Q: A tryptophan sits on one strand of this site, in a cyclophilin-like domain-containing protein from Streptococcus. The target is: MAEQTISKITIQIGREQFRVSLEDNQATRELVALLKEATVTVDVSDYDGFEKVGSLGSPLTSSDQKMATQNGDIVLYNSRQLVLFYGSNTWSYTKIGSVTDKEGWKQALERAGDSLTVSLIL

The starting minibinder is: NRELEGAIRMAGHLYFVAKEFVKDDPEELLKRYDKAINKDLPLLVRAKLSLEFVKYIEENYPEVVEEDEQSRRSFAEIKKILKEYIASQ

Here is the predicted structure of the unmutated complex.
Amino acid sequence: MAEQTISKITIQIGREQFRVSLEDNQATRELVALLKEATVTVDVSDYDGFEKVGSLGSPLTSSDQKMATQNGDIVLYNSRQLVLFYGSNTWSYTKIGSVTDKEGWKQALERAGDSLTVSLIL
Amino acid sequence: NRELEGAIRMAGHLYFVAKEFVKDDPEELLKRYDKAINKDLPLLVRAKLSLEFVKYIEENYPEVVEEDEQSRRSFAEIKKILKEYIASQ
Repeated sequence: MAEQTISKITIQIGREQFRVSLEDNQATRELVALLKEATVTVDVSDYDGFEKVGSLGSPLTSSDQKMATQNGDIVLYNSRQLVLFYGSNTWSYTKIGSVTDKEGWKQALERAGDSLTVSLIL
Repeated sequence: NRELEGAIRMAGHLYFVAKEFVKDDPEELLKRYDKAINKDLPLLVRAKLSLEFVKYIEENYPEVVEEDEQSRRSFAEIKKILKEYIASQ
């Protein structure tokens, strides 16, 4: 039996939509399962001009690896923190995915200021 | 010093986890966070203030540290890097 693998999702910021190429790990499989049931909304706050961070409603299974993040990276931190990078940091994270339109992504997050609500959509 | 800068950043990141818990004095959490993220200070002072913030979180917001194995490991790594840097000065 062939199984359909979802490898992309959309993050909506205001009126803009960003395609995200998902990593293949347990966290992303769990995230896709949540999104099959409903859109997930996350209230995120800016941290020091390089990331937006917010809590998922429920934890995901982590598989942390040390990585140097870059603009467009989306990671899970401490099982339930969704982190949207538009700068860089080197730390242990579970990578969720990467945005394709990195220039648009950076501009959108810079315009958003201190806080915003984002939607994760299949 | 990229590892040290990472640890200082992640010490400050603890604020965003800790602020979700209701405690008696949320203004003290913010005050200590603001001190720890002040980039105008010499690096050693920033490292010391970050370590003070980490210890404050450990004492007053143990939920942040003890939620799961990932949180415990991240917290320990932050402390280790900060302590080793301070000791080397």

How are its mutants judged?

A: Every structure and outcome is computed, not measured in an assay. Each mutant is built from and compared with the current lead.

Q: Does I8R+R9W affect binding? In binder helix 1, Ile8 grazes target Tyr47, while Arg9 meets target Phe50 and makes hydrogen bonds with Tyr47 and Ser88.

A: It seems to: predicted binding weakens sharply. The mutant cannot be placed reliably, so contacts offer no explanation and neither swap can be singled out.

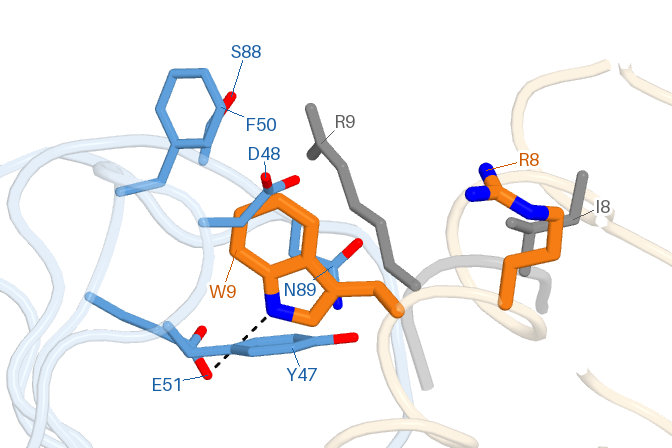
I8R+R9W near target Tyr47, Phe50 and Ser88, with old side chains gray, new ones orange and target residues blue. Only one of the repeated predictions is pictured each time, with dashes for its possible hydrogen bonds; the discussion ignores those that don't recur across predictions.

Q: Is H13Y a gain-of-binding mutant? His13, in helix 1, lies against target Tyr47, Val53 and Tyr77 and hydrogen-bonds to Glu51.

A: No, it is predicted to lose binding. Tyrosine keeps those neighbors but not the hydrogen bond, perhaps because its longer side chain misplaces the donor.

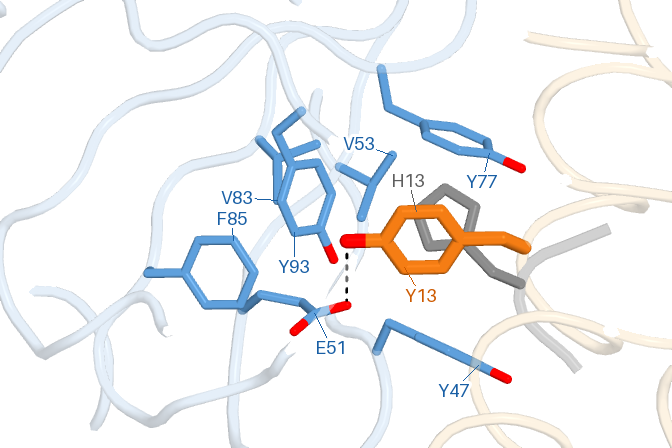
H13Y among target Tyr47, Glu51, Val53 and Tyr77.

Q: Does E3W+H13S undermine the current lead? Besides the histidine, it replaces Glu3, which brushes target Lys66 from helix 1.

A: Yes, modelled binding suffers. Trp3 reaches target Lys66 and Trp91, but Ser13 retains only target Tyr47. Serine may leave a gap, though the swaps aren't separated.

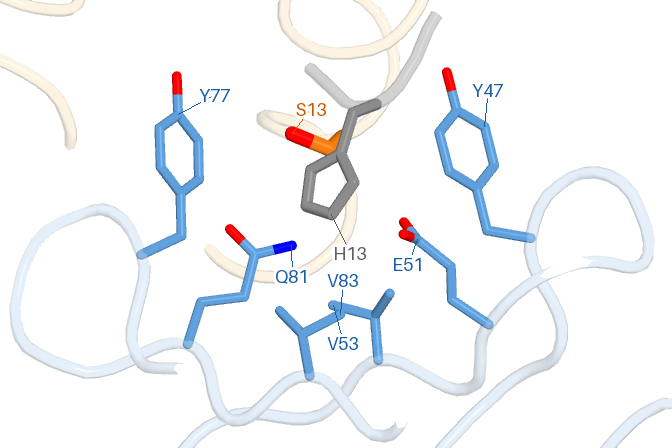
H13S near target Tyr47, Glu51 and Tyr77.

Q: Which way does affinity move with R2L? Arg2, at the start of helix 1, skims target Thr90.

A: Upward, in the prediction, so this becomes the current lead. Leucine also only skims Thr90, and the contacts don't explain the gain.

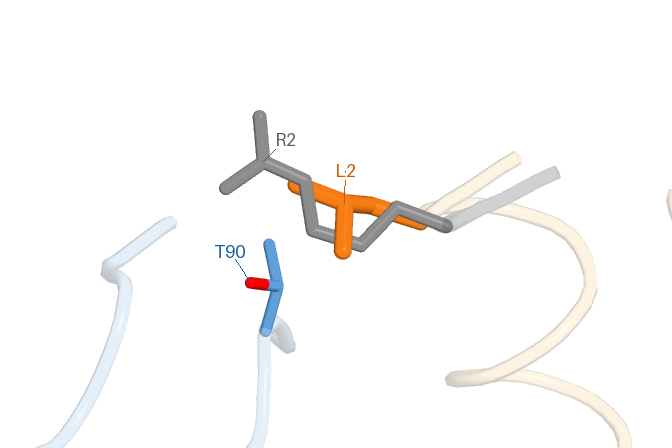
R2L beside target Thr90.

Q: Would you expect F16Y to help? Phe16, in helix 1, covers target Ser45, Asp46, Tyr47 and Val53.

A: No, it is expected to hinder engagement, despite a new hydrogen bond to the Asp46 backbone. Stripping water from the hydroxyl may cost more than that bond repays.

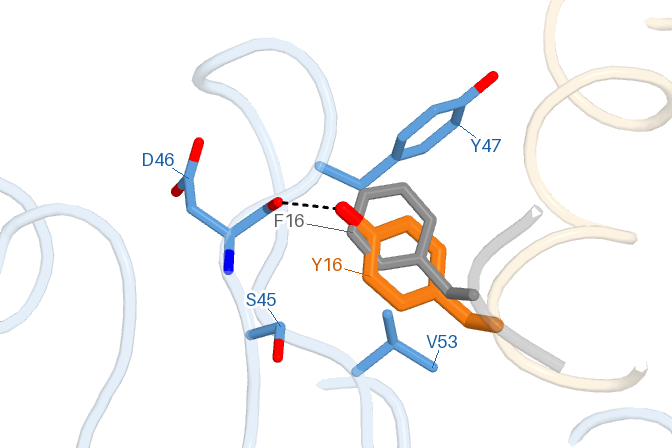
F16Y against target Ser45, Asp46, Tyr47 and Val53.

Q: Is G6K a better binder than the current lead? Gly6, in helix 1, lightly touches target Asn89, Thr90 and Trp91.

A: No, it is predicted to be far poorer. Lysine gains no firm contact, and binder Ala7 and Ile81 lose target Trp91. Its bulk probably pushes the surfaces apart.

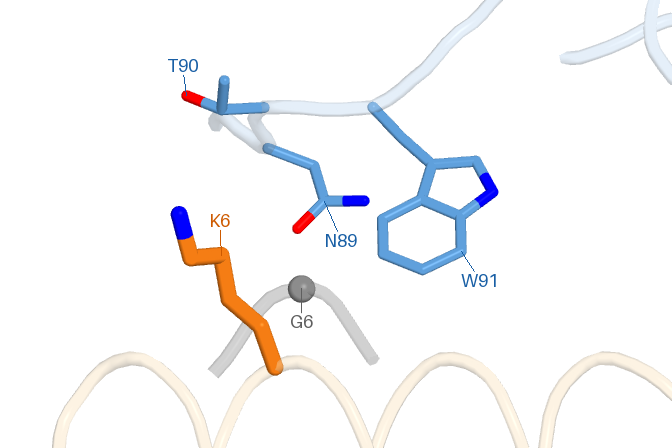
G6K near target Asn89, Thr90 and Trp91.

Q: Tell me whether F21Y+Q70D affects binding. Phe21, in helix 1, has no consistent target partner; Gln70, in helix 5, rests against target Asn78.

A: It seems to: computed binding improves, and both swaps join the current lead. Tyr21 stays uninvolved, while Asp70 hydrogen-bonds to target Ser62 and Ser79. Those bonds may outweigh repulsion from target Asp64, but neither swap is tested alone.

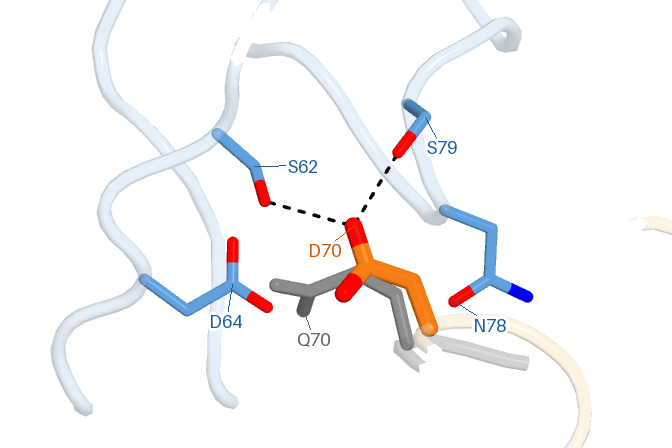
Q70D among target Ser62, Asp64, Asn78 and Ser79.

Q: Does R9Y+D70T count as a gain of binding? Arg9 contacts target Tyr47, Phe50, Ser88 and Asn89, and Asp70 holds target Ser62 and Ser79.

A: No, it is predicted to be neutral, so the current lead stays. Tyr9 hydrogen-bonds to target Glu51, while Thr70 gives up the serine bonds. A gain and a loss may cancel.

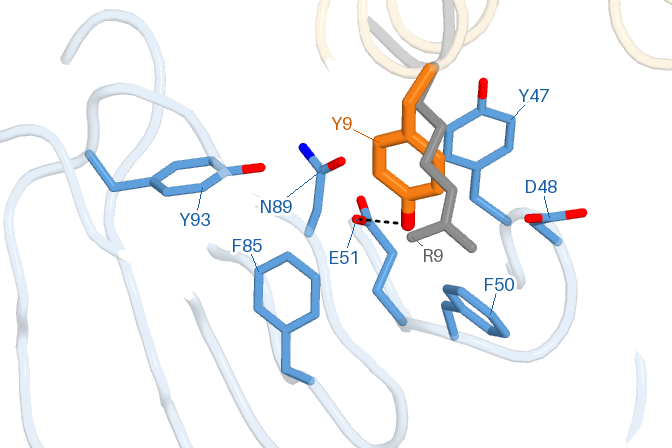
R9Y near target Tyr47, Phe50 and Glu51.

Q: Does E20D undermine the current lead? Glu20, in helix 1, makes no lasting target contact there.

A: No, it keeps pace in the prediction, but isn't adopted. Aspartate hardly reaches target Ser55, suggesting that the acid's length matters little.

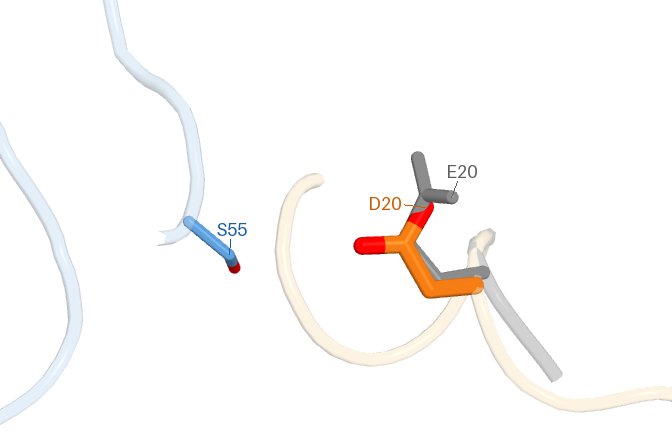
E20D beside target Ser55.

Q: Where does affinity go with S74I? Ser74, in helix 5, hydrogen-bonds to target Tyr77 and Asn78.

A: Steeply downward, as modelled. Isoleucine touches both but has no hydroxyl, and binder Glu77 loses target Trp91. This spot probably needs something small and polar.

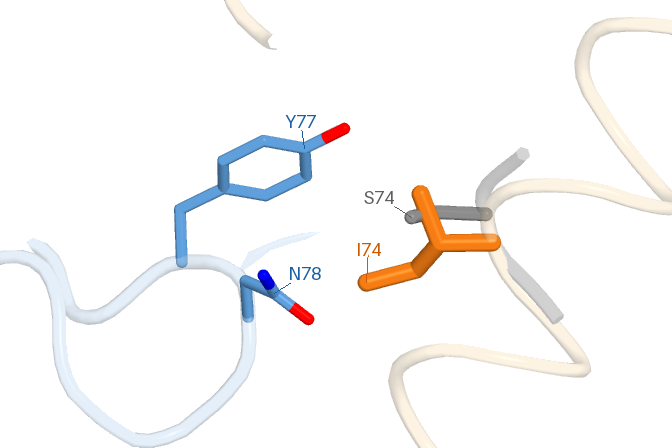
S74I against target Tyr77 and Asn78.

Q: Should K19L help engagement? Lys19, in helix 1, hydrogen-bonds to target Ser45.

A: No, it is expected to hinder it greatly. Leucine finds no stable contact, presumably because it lacks lysine's reach and amino group.

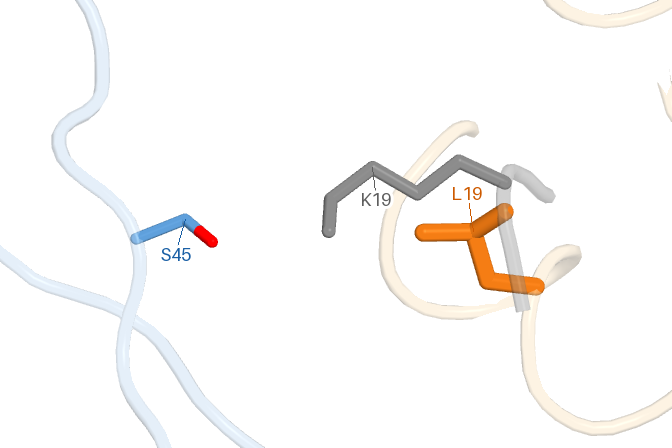
K19L near target Ser45.

Q: Does D68H make a better binder? Asp68, in a binder loop, forms a salt bridge with target Arg80.

A: No, a much poorer one, by prediction. Histidine settles against target Pro59 and Ser79 instead, and binder Asp70 and Ser74 lose target Asn78. Removing the charge pair may shift this whole region.

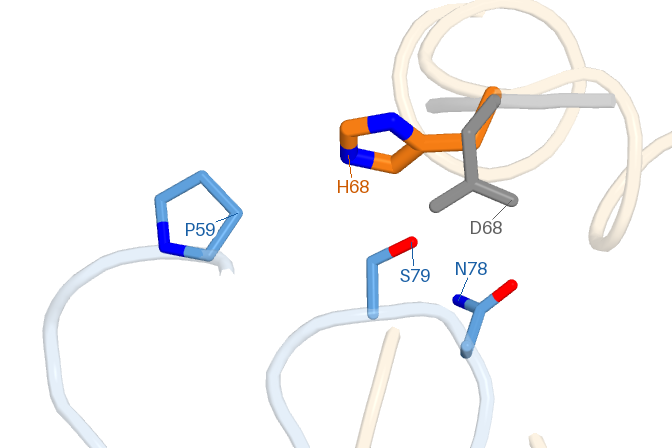
D68H near target Pro59, Asn78 and Ser79, with the old binder overlaid on the new pose.

Q: Does I78M change binding? Ile78, in helix 5, leans on target Trp91.

A: It seems to: predicted binding improves, making this the current lead. Methionine stays on Trp91, and binder His13 gains target Tyr47 and Val83, although some contacts elsewhere lapse. A flexible, unbranched chain may let the helices seat better.

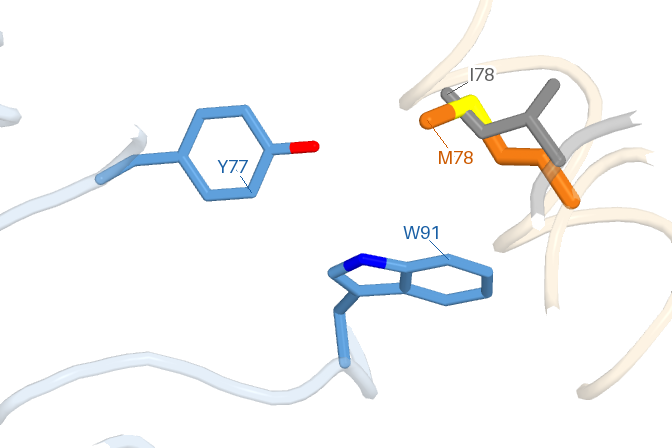
I78M beside target Tyr77 and Trp91.

Q: Is G12A+M78I a gain-of-binding mutant? Gly12, in helix 1, grazes target Tyr47, and Met78 lies on target Trp91.

A: No, computed binding drops heavily. Ala12 presses on Tyr47 and Ile78 still meets Trp91. Undoing the methionine probably accounts for part of the loss, and its size suggests the added methyl also crowds Tyr47.

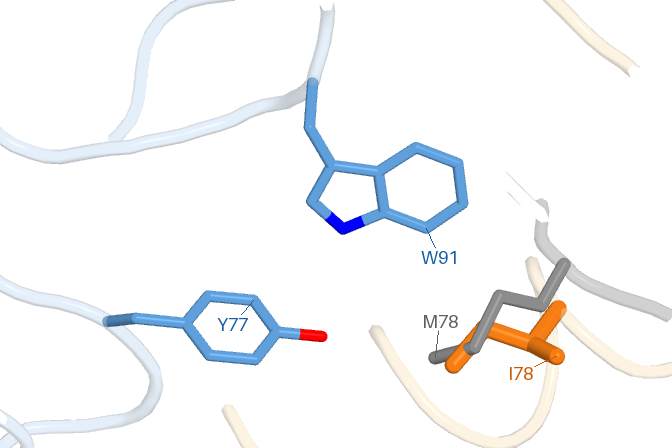
M78I beside target Tyr77 and Trp91.

Q: Does M10R+H13R undermine the current lead? Met10, in helix 1, touches target Tyr77, Trp91 and Tyr93; His13 nestles among target tyrosines and valines, bonded to Glu51.

A: Yes, severely, in the model. Both arginines form salt bridges with target Glu51, yet burying bulky positive groups side by side likely costs more. Their individual shares are unknown.

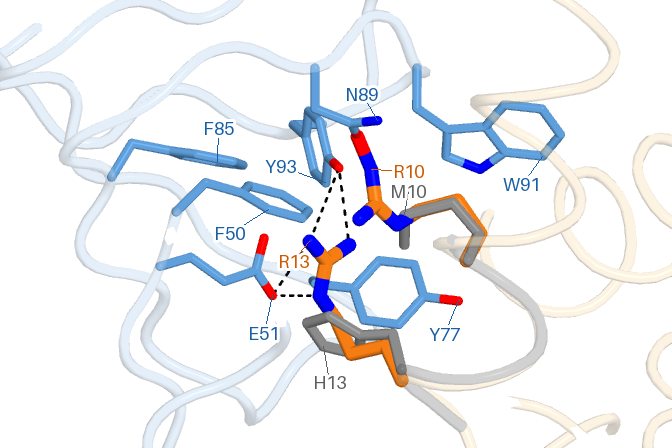
M10R+H13R among target Glu51, Tyr77, Trp91 and Tyr93.

Q: Which direction does affinity take with F16Q? Phe16 now covers target Ser45, Tyr47 and Val53.

A: Far downward, as predicted. Glutamine keeps Tyr47 and Val53 but loses Ser45. A polar amide is probably a poor substitute for a flat, nonpolar ring.

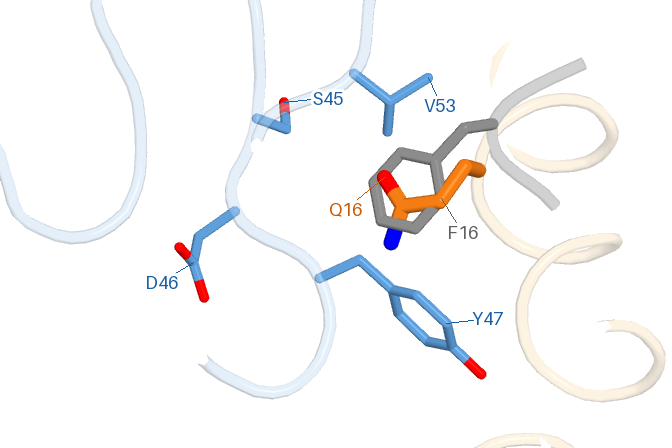
F16Q near target Ser45, Tyr47 and Val53.

Q: Would F16E help against that same patch?

A: No, it is expected to hinder engagement badly. Glutamate retains only target Val53, and its charge likely suits the patch poorly.

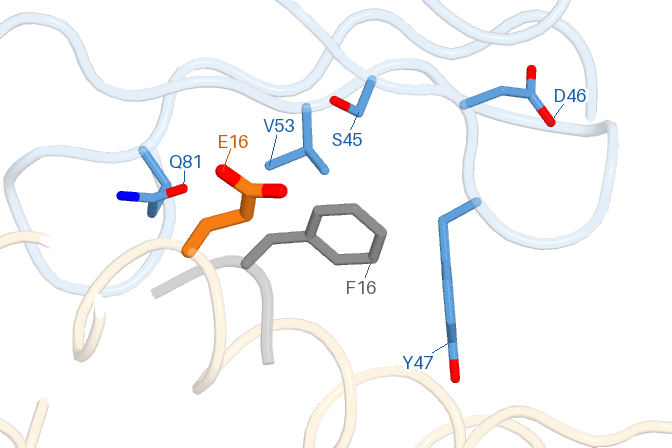
F16E near target Ser45, Asp46, Tyr47 and Val53.

Q: Which design comes out best overall?

A: The one carrying R2L+F21Y+Q70D+I78M, predicted to bind far better than the start, with a confidently modelled interface: NLELEGAIRMAGHLYFVAKEYVKDDPEELLKRYDKAINKDLPLLVRAKLSLEFVKYIEENYPEVVEEDEDSRRSFAEMKKILKEYIASQ

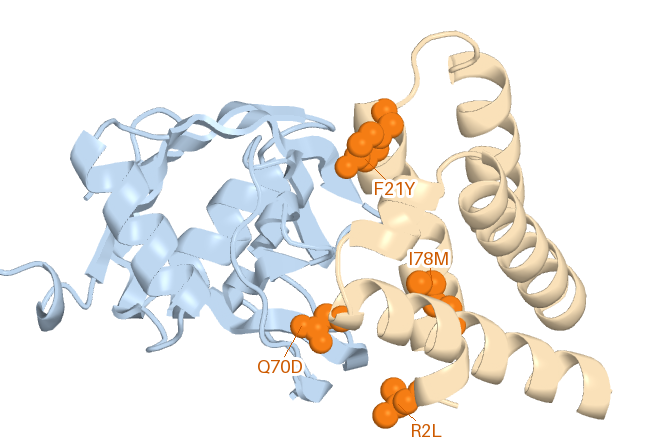
The final complex, with the target pale blue, the binder pale orange and changed side chains as orange spheres.

Q: What does this target want from a binder?

A: The predictions favor a snug, uncharged center. In binder helix 1, Met10 lies among target aromatics, His13 combines ring packing with a hydrogen bond to target Glu51, and Phe16 supplies a nonpolar ring for target Tyr47 and Val53. Binder Ala7, Met78 and Ile81 surround target Trp91, with methionine preferred to isoleucine at 78.

Around that center, they favor polar binder residues: Lys19 for target Ser45, Ser74 for target Tyr77, and Asp68 and possibly Asp70 for the target loops bearing Ser62 and Ser79.

They argue against bulk at binder Gly6 and probably Gly12, polar replacements for Phe16, paired arginines in the center, and trading the hydrogen bonds of Lys19 or Ser74 for greasy side chains.